# A nanobody against an archaeal DUF4258 protein

The surface this nanobody covers runs from a strand near the target's N-terminus, across a helix and the loop after it, to the start of another helix. It mixes hydrophobic side chains with charged groups and exposed backbone. The target is a DUF4258 domain-containing protein from a Candidatus Woesearchaeota archaeon, and the sequence shown may be just one domain of it.

Target sequence: MQIHYTEHAQKRMKQRAITLPEVEHVLMHPTFVLKHTDGRNESGGTINNRKIRVIFTLQEKHIKVITVI

Starting nanobody: QVQLVESGGGLVQAGGSLRLSCAASGFTISSAMKYWYRQAPGKEREWVAAIAGDGGNTRYADSVKGRFTISRDNAKNTVYLQMNSLKPEDTAVYYCNVVKFSSDYSVNSYWGQGTQVTVSA

In silico complex, binder last:
């Protein structure tokens, strides 16, 4: 399954130097998962001594990453 | 057409230094996510360093912090890895990786051929 990154997500990753493997790790091996009332999903975890939260939606053929915190 | 070419690897004594270069052609890397990875024999490829975006924000794996520095020269379309205080454990093939996002927000990931770094005791 492909992962797509909105412009906002791309800006946050560049701003904070969050790597693609770090986002993928948190999506595949989260320590917590939340479902927001607006239908968006959140996965969180710690990797490379940093807490990372990924806000995303599930699409038919891909995961759409809305932001990374 | 799109090409990443690493250079600067070689044999060096422990405590020594090397500077790796990764020259890109066929596309501009200034706004891309830029990484160095390495792979030792019999091990999985591991992330080493990142430099991201036009602002040049950097991050490093814990094993190389304080010893390695990632940088870039946008005019030369080139990424560098300065490796100081080298240890035998740093022996690996080093790979340059550049990631660009498409207009549909999907990911295009490009890899170089790798350059061998060997650190003798």
């Amino acid at each position: 399954m492909q992962i797509h990154y909105t412009e906002h997500a791309q800006k946050r990753m560049k701003q904070r130097a969050i790597t693609l493997p770090e986002v993928e790790h948190v999506l595949m091996h989260p320590t917590f998962v939340l479902k927001h009332t607006d239908g968006r999903n959140e996965s969180g975890g710690t990797i490379n001594n940093r807490k990372i939260r990924v806000i995303f939606t599930l699409q038919e053929k891909h995961i759409k990453v809305i932001t990374v915190i | 057409q799109v090409q990443l070419v690493e250079s600067g690897g070689g044999l060096v004594q422990a405590g020594g230094s090397l500077r790796l270069s990764c020259a890109a052609s066929g596309f501009t890397i200034s706004s891309a996510m830029k990484y160095w990875y390495r792979q030792a024999p019999g091990k999985e490829r591991e992330w080493v360093a990142a430099i991201a975006g036009d602002g040049g924000n950097t991050r490093y794996a814990d094993s190389v912090k304080g010893r390695f520095t990632i940088s870039r020269d946008n005019a030369k379309n080139t990424v560098y890895l300065q490796m100081n205080s080298l240890k035998p454990e740093d022996t690996a093939v080093y790979y340059c990786n550049v990631v660009k996002f498409s207009s549909d927000y999907s990911v295009n990931s490009y890899w170089g051929q790798g350059t061998q770094v060997t650190v003798s005791a």

Nanobody residues are numbered sequentially along the chain. All structures and binding effects here are computed, and experiments would be needed to confirm them. Each trial is compared with the baseline, the best design up to that point.

## 1. Y35F+A52Q+G53E+F101A

With Y35F+A52Q+G53E+F101A, predicted affinity falls sharply. In the baseline, CDR1's Y35 rests on target T19 and hydrogen-bonds to the L20 backbone. CDR2's A52 and, marginally, G53 meet target K14, while CDR3's F101 lies against target Y5 and Q10. The mutations remove a hydroxyl and an aromatic ring and add polar bulk near K14. The variant has no reliable pose, and the blame cannot be divided.

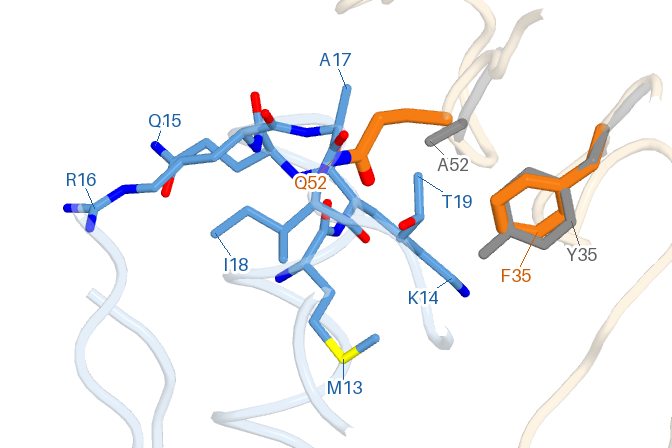
Y35F and A52Q are overlaid on the baseline pose near target K14 and T19, with old side chains gray, new ones orange and target residues blue. Each close-up shows one of several predicted models, with close polar atoms joined by dashes; the text follows the consensus of the predictions, so the two can differ.

## 2. M33W

M33W leaves predicted affinity about level. Tryptophan at this CDR1 position covers target M13 and K14, as methionine does. Elsewhere, the nanobody gains packing from Y35 to target P21 and from A50 to T19, plus a salt bridge from D54 to K14. It loses A52's contact with K14 and the hydrogen bonds from S31 to K14 and N57 to Q15. These changes may cancel, and the baseline keeps M33.

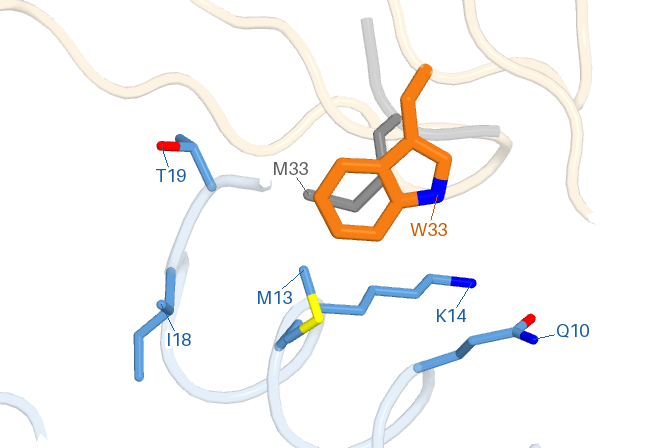
M33W is shown beside target Q10, M13 and K14.

## 3. N57F+F101M+Y105W+S106H

Predicted affinity falls steeply with N57F+F101M+Y105W+S106H. CDR2's N57 normally hydrogen-bonds to the backbone of target K14 and Q15, which a phenylalanine side chain cannot do. The other mutations reshape CDR3, where F101 meets target Y5 and Q10, Y105 lies along Y5, T6 and E7, and S106 touches H4. No dependable complex emerges, and any of these changes could be responsible.

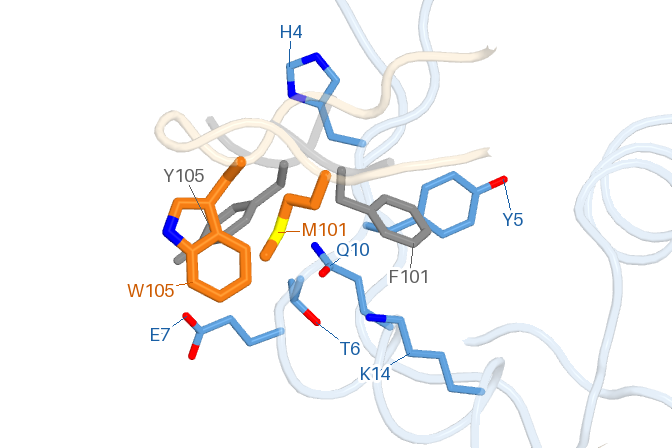
Y105W and F101M are laid onto the baseline pose near target H4, Y5, T6 and Q10.

## 4. R59S

R59S makes predicted affinity fall. The arginine, in CDR2, lies against target A17, hydrogen-bonds to its backbone and forms a salt bridge with E22, although it also sits near the positive R50. Serine avoids that repulsion but lacks both reach and charge. Its binding pose is uncertain, but the result suggests that arginine's attractions outweigh the cost.

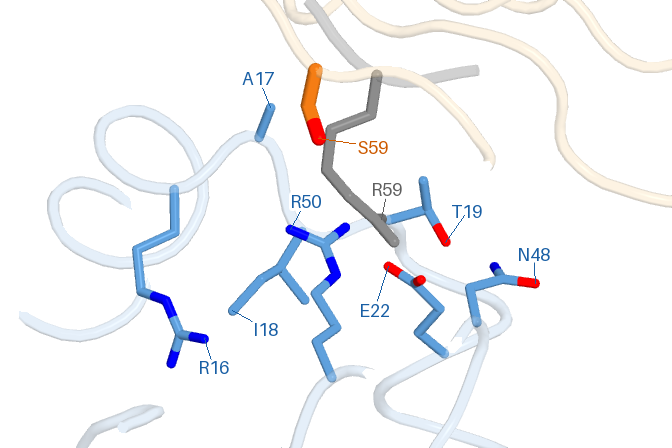
R59S is shown with target A17, E22 and R50.

## 5. Y35M

Predicted affinity falls with Y35M, and the nanobody is no longer placed reliably. Methionine is hydrophobic, but it has neither a flat ring to set against target T19 nor a hydroxyl for the L20 backbone. This site probably rewards tyrosine's combination of the two.

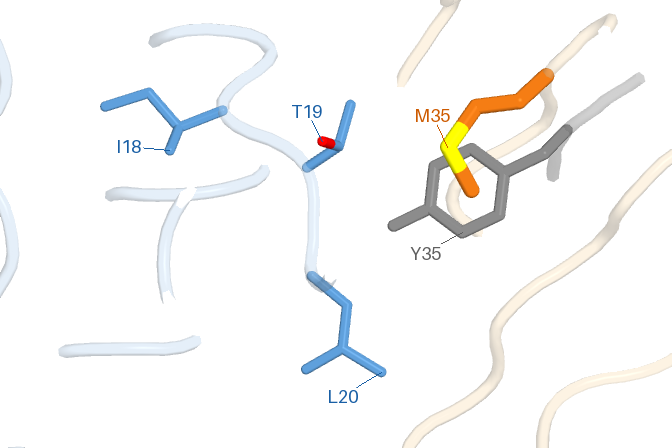
Y35M is shown beside target I18, T19 and L20.

## 6. N57S

With N57S, predicted affinity falls. Asparagine bonds to the backbone of target K14 and Q15, where the helix gives way to the loop. Serine can also donate a hydrogen bond, but it may be too short to reach. The modelled arrangement is too doubtful to confirm this.

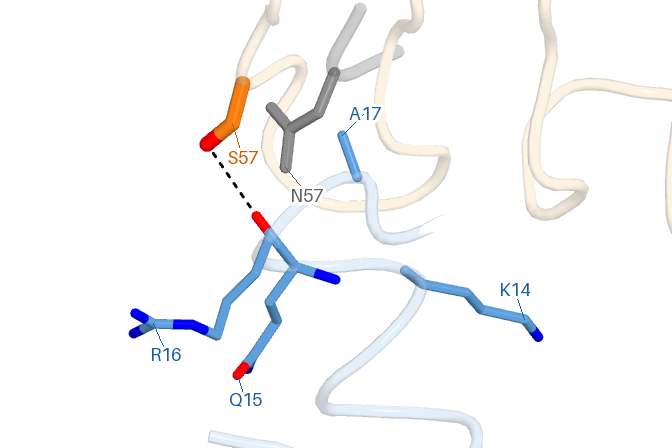
N57S is shown near target K14, Q15 and A17.

## 7. F101Y

F101Y brings a large fall in predicted affinity. Tyrosine keeps the ring that meets target Y5 and Q10 and adds only a hydroxyl. No trustworthy pose results, so the cause is an inference: the hydroxyl may crowd the site or become buried without a partner. Even a conservative mutation can be costly.

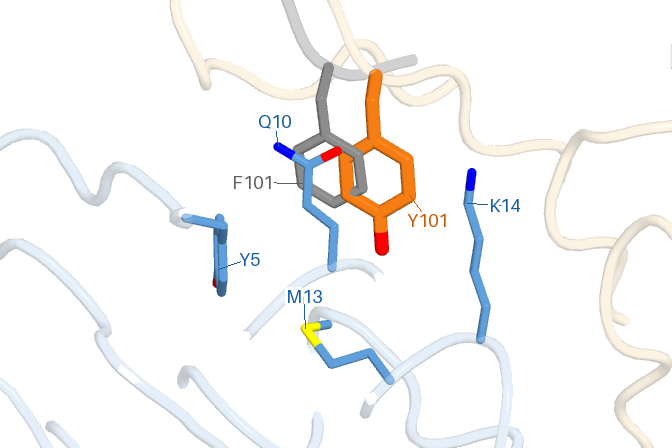
F101Y is shown among target Y5, Q10, M13 and K14.

## 8. Y35R+G53D+N57Y+R59P

For Y35R+G53D+N57Y+R59P, predicted affinity falls far below the baseline. The set replaces Y35, N57 and R59, which bond to target backbone from K14 to L20, and introduces an acid near K14. Proline also gives up the charge that pairs with target E22 and restricts the nanobody's backbone. The docking is unresolved, and individual effects cannot be separated.

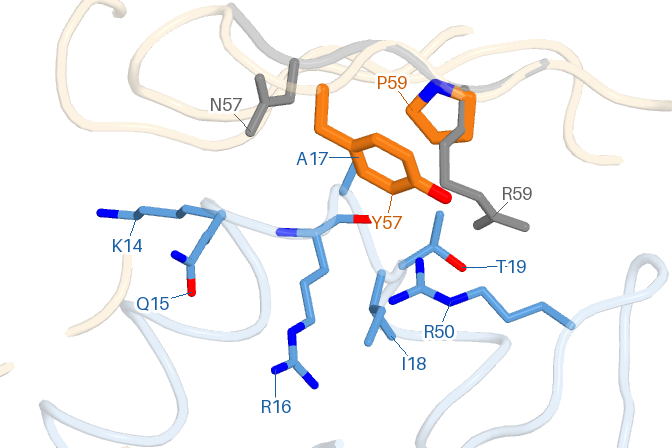
R59P and N57Y are superimposed on the baseline pose near target K14, Q15, A17 and R50.

## 9. S106R

Predicted affinity falls when S106R is introduced. The small CDR3 serine sits against H4 on the target's strand. A long, charged arginine may be hard to accommodate there, though without a well-defined pose the contacts cannot settle the cause.

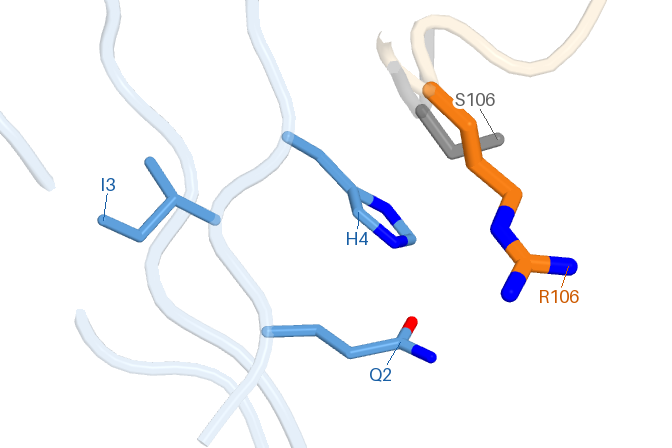
S106R is shown next to target Q2, I3 and H4.

## 10. A52F

With A52F, predicted affinity rises sharply. Alanine reaches only target K14, whereas phenylalanine also spreads over A17, I18 and T19 in the loop. The ring probably fills space that alanine leaves empty, burying nonpolar surface between helix and loop. Nanobody Y35 also picks up target P21, and Y105 picks up H4. A52F is carried forward as the new baseline.

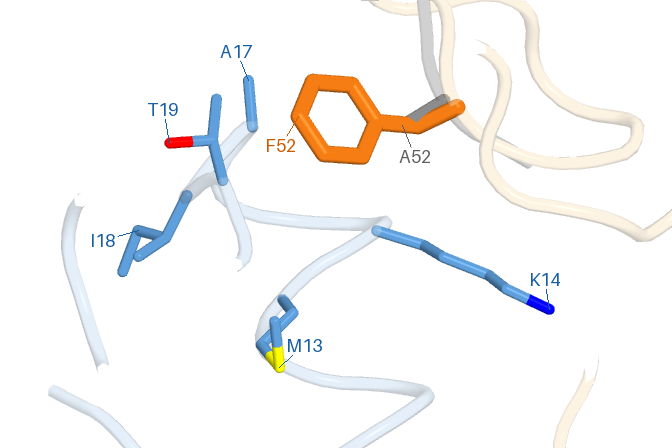
A52F is shown with target K14, A17, I18 and T19.

## 11. T58I

T58I causes predicted affinity to fall heavily. This CDR2 threonine only grazes target A17, and isoleucine makes no persistent contact with the target, so the contacts do not explain the loss. An indirect effect on the nanobody's neighbouring N57 and R59 is one possibility.

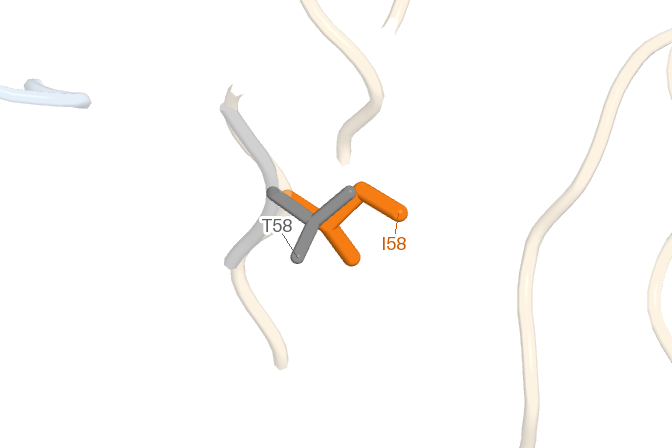
T58I is shown with no target residue close enough to draw.

## 12. S31M+M33Y+R59L+Y105K

Predicted affinity falls a long way with S31M+M33Y+R59L+Y105K. In the baseline, S31 makes a backbone hydrogen bond to target K14, M33 covers M13 and K14, and Y105 lies along H4, Y5 and T6. Lysine brings a charge to that last patch, while leucine cannot keep R59's salt bridge to target E22. The latter echoes R59S, but with mutations combined and no credible pose, the cause stays open.

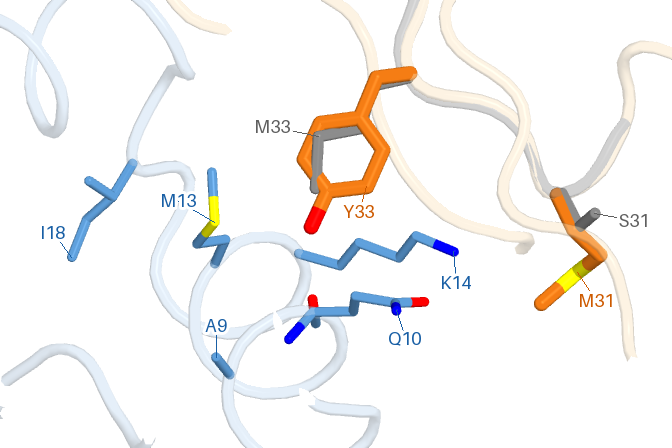
M33Y and S31M are placed on the baseline pose near target Q10, M13 and K14.

## 13. S31G+M33W+K100T+Y105M

Predicted affinity rises with S31G+M33W+K100T+Y105M. W33 keeps methionine's contacts with target M13 and K14 and extends to Q10 and L20. M105 preserves the packing along target H4, Y5 and T6 and the backbone-to-backbone hydrogen bond with Y5, and it also reaches K64. G31 loses serine's bond to K14, and CDR3 position 100 has no lasting target contact before or after.

Broader packing may explain the gain, but no single mutation can be credited. M33W alone makes little difference in trial 2, before F52 is present. The whole set joins A52F in the baseline.

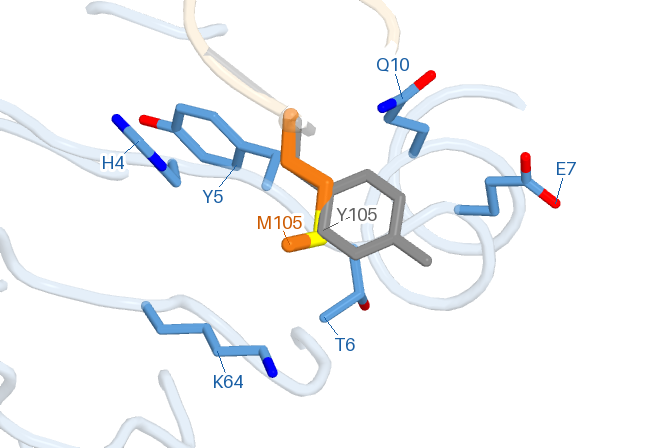
Y105M is shown with target H4, Y5, T6 and K64.

## 14. F52L+G53K+F101Y+V107T

Under F52L+G53K+F101Y+V107T, predicted affinity falls severely, and the pose becomes unreliable. Leucine offers less surface than F52 to target K14, A17, I18 and T19, and the new lysine puts a like charge near K14. Threonine adds polarity where CDR3's V107 touches target Y5. F101, which now also contacts target L20, gains the hydroxyl that is costly in trial 7. That alone might suffice, so the others cannot be judged individually.

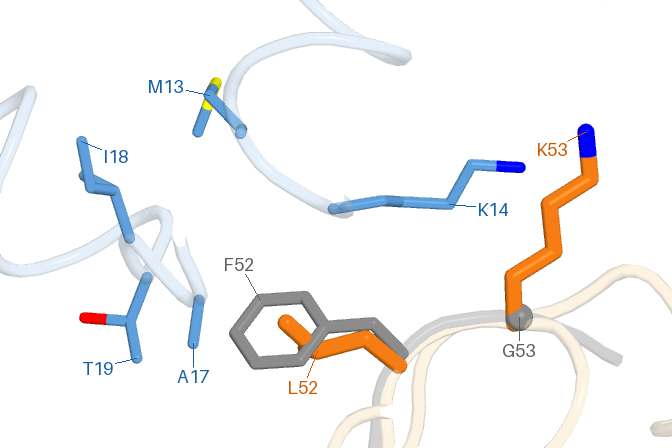
F52L and G53K are overlaid on the baseline pose near target K14, A17, I18 and T19.

## 15. M105I

M105I produces a steep fall in predicted affinity. Methionine runs along target H4, Y5 and T6 to K64, with its backbone bonded to that of Y5. Isoleucine branches at the beta carbon, unlike methionine or the original tyrosine, and might crowd this close backbone approach. With no convincing pose, that explanation is tentative.

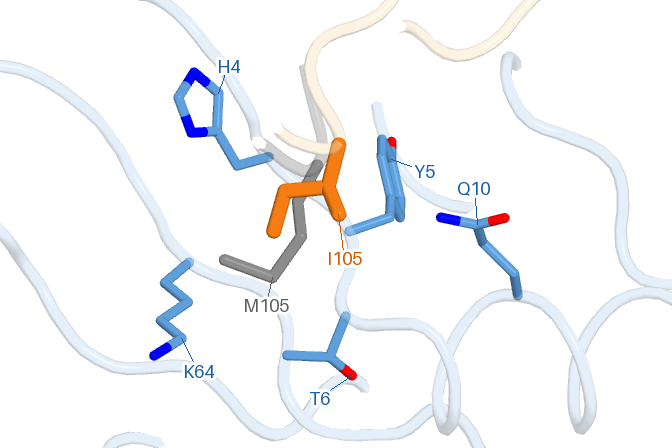
M105I is shown beside target H4, Y5, T6 and K64.

## 16. G53E

With G53E, predicted affinity falls. Glycine scarcely meets target K14, while glutamate lies against it and forms a salt bridge, so the contacts do not account for the outcome. An exposed ion pair often gains little over contact with water, and CDR2 may depend on glycine's backbone freedom. The baseline keeps G53.

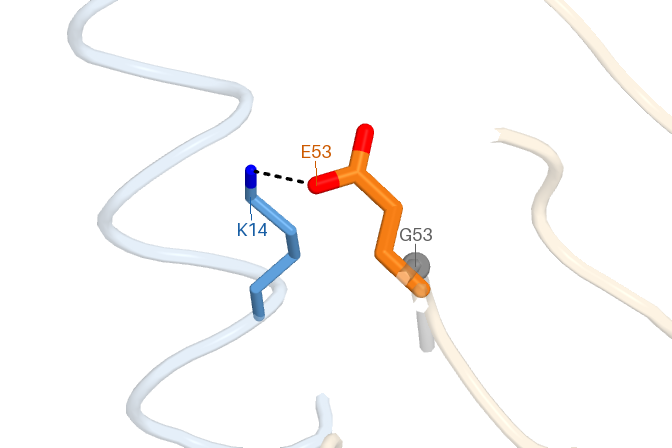
G53E is shown with target K14.

## What this target wants from a binder

The best design is the trial 13 baseline, S31G+M33W+A52F+K100T+Y105M. Its predicted affinity is far above that of the start, and its modelled interface is moderately confident.

Final nanobody: QVQLVESGGGLVQAGGSLRLSCAASGFTISGAWKYWYRQAPGKEREWVAAIFGDGGNTRYADSVKGRFTISRDNAKNTVYLQMNSLKPEDTAVYYCNVVTFSSDMSVNSYWGQGTQVTVSA

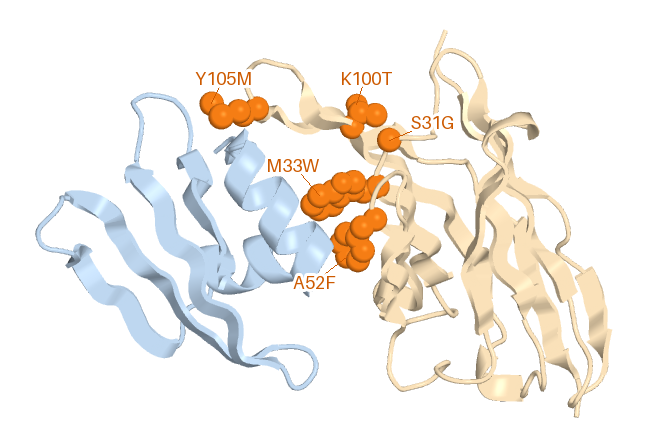
The final complex has the target in pale blue and the nanobody in pale orange, with side chains that differ from the start as orange spheres.

The predictions favor aromatic packing across the target's helix and loop. The clearest case is nanobody F52 over target K14, A17, I18 and T19. W33 fits nearby, although its separate benefit is unproven, and framework Y37 and W47 cover target P21 and T19.

They also favor keeping the nanobody's polar anchors: Y35 for the target's L20 backbone, N57 for the K14 backbone, and R59 for A17 and E22. In CDR3, they support a plain phenyl ring at 101 against target Y5, Q10 and L20, methionine or tyrosine at 105 along the strand, and a small serine at 106 beside H4.

The single mutations argue against a hydroxyl on the ring at 101, isoleucine at 58 or 105, arginine at 106, methionine at 35, and shortening N57 or R59 to serine. They also favor glycine over glutamate at 53, even though glutamate pairs with target K14.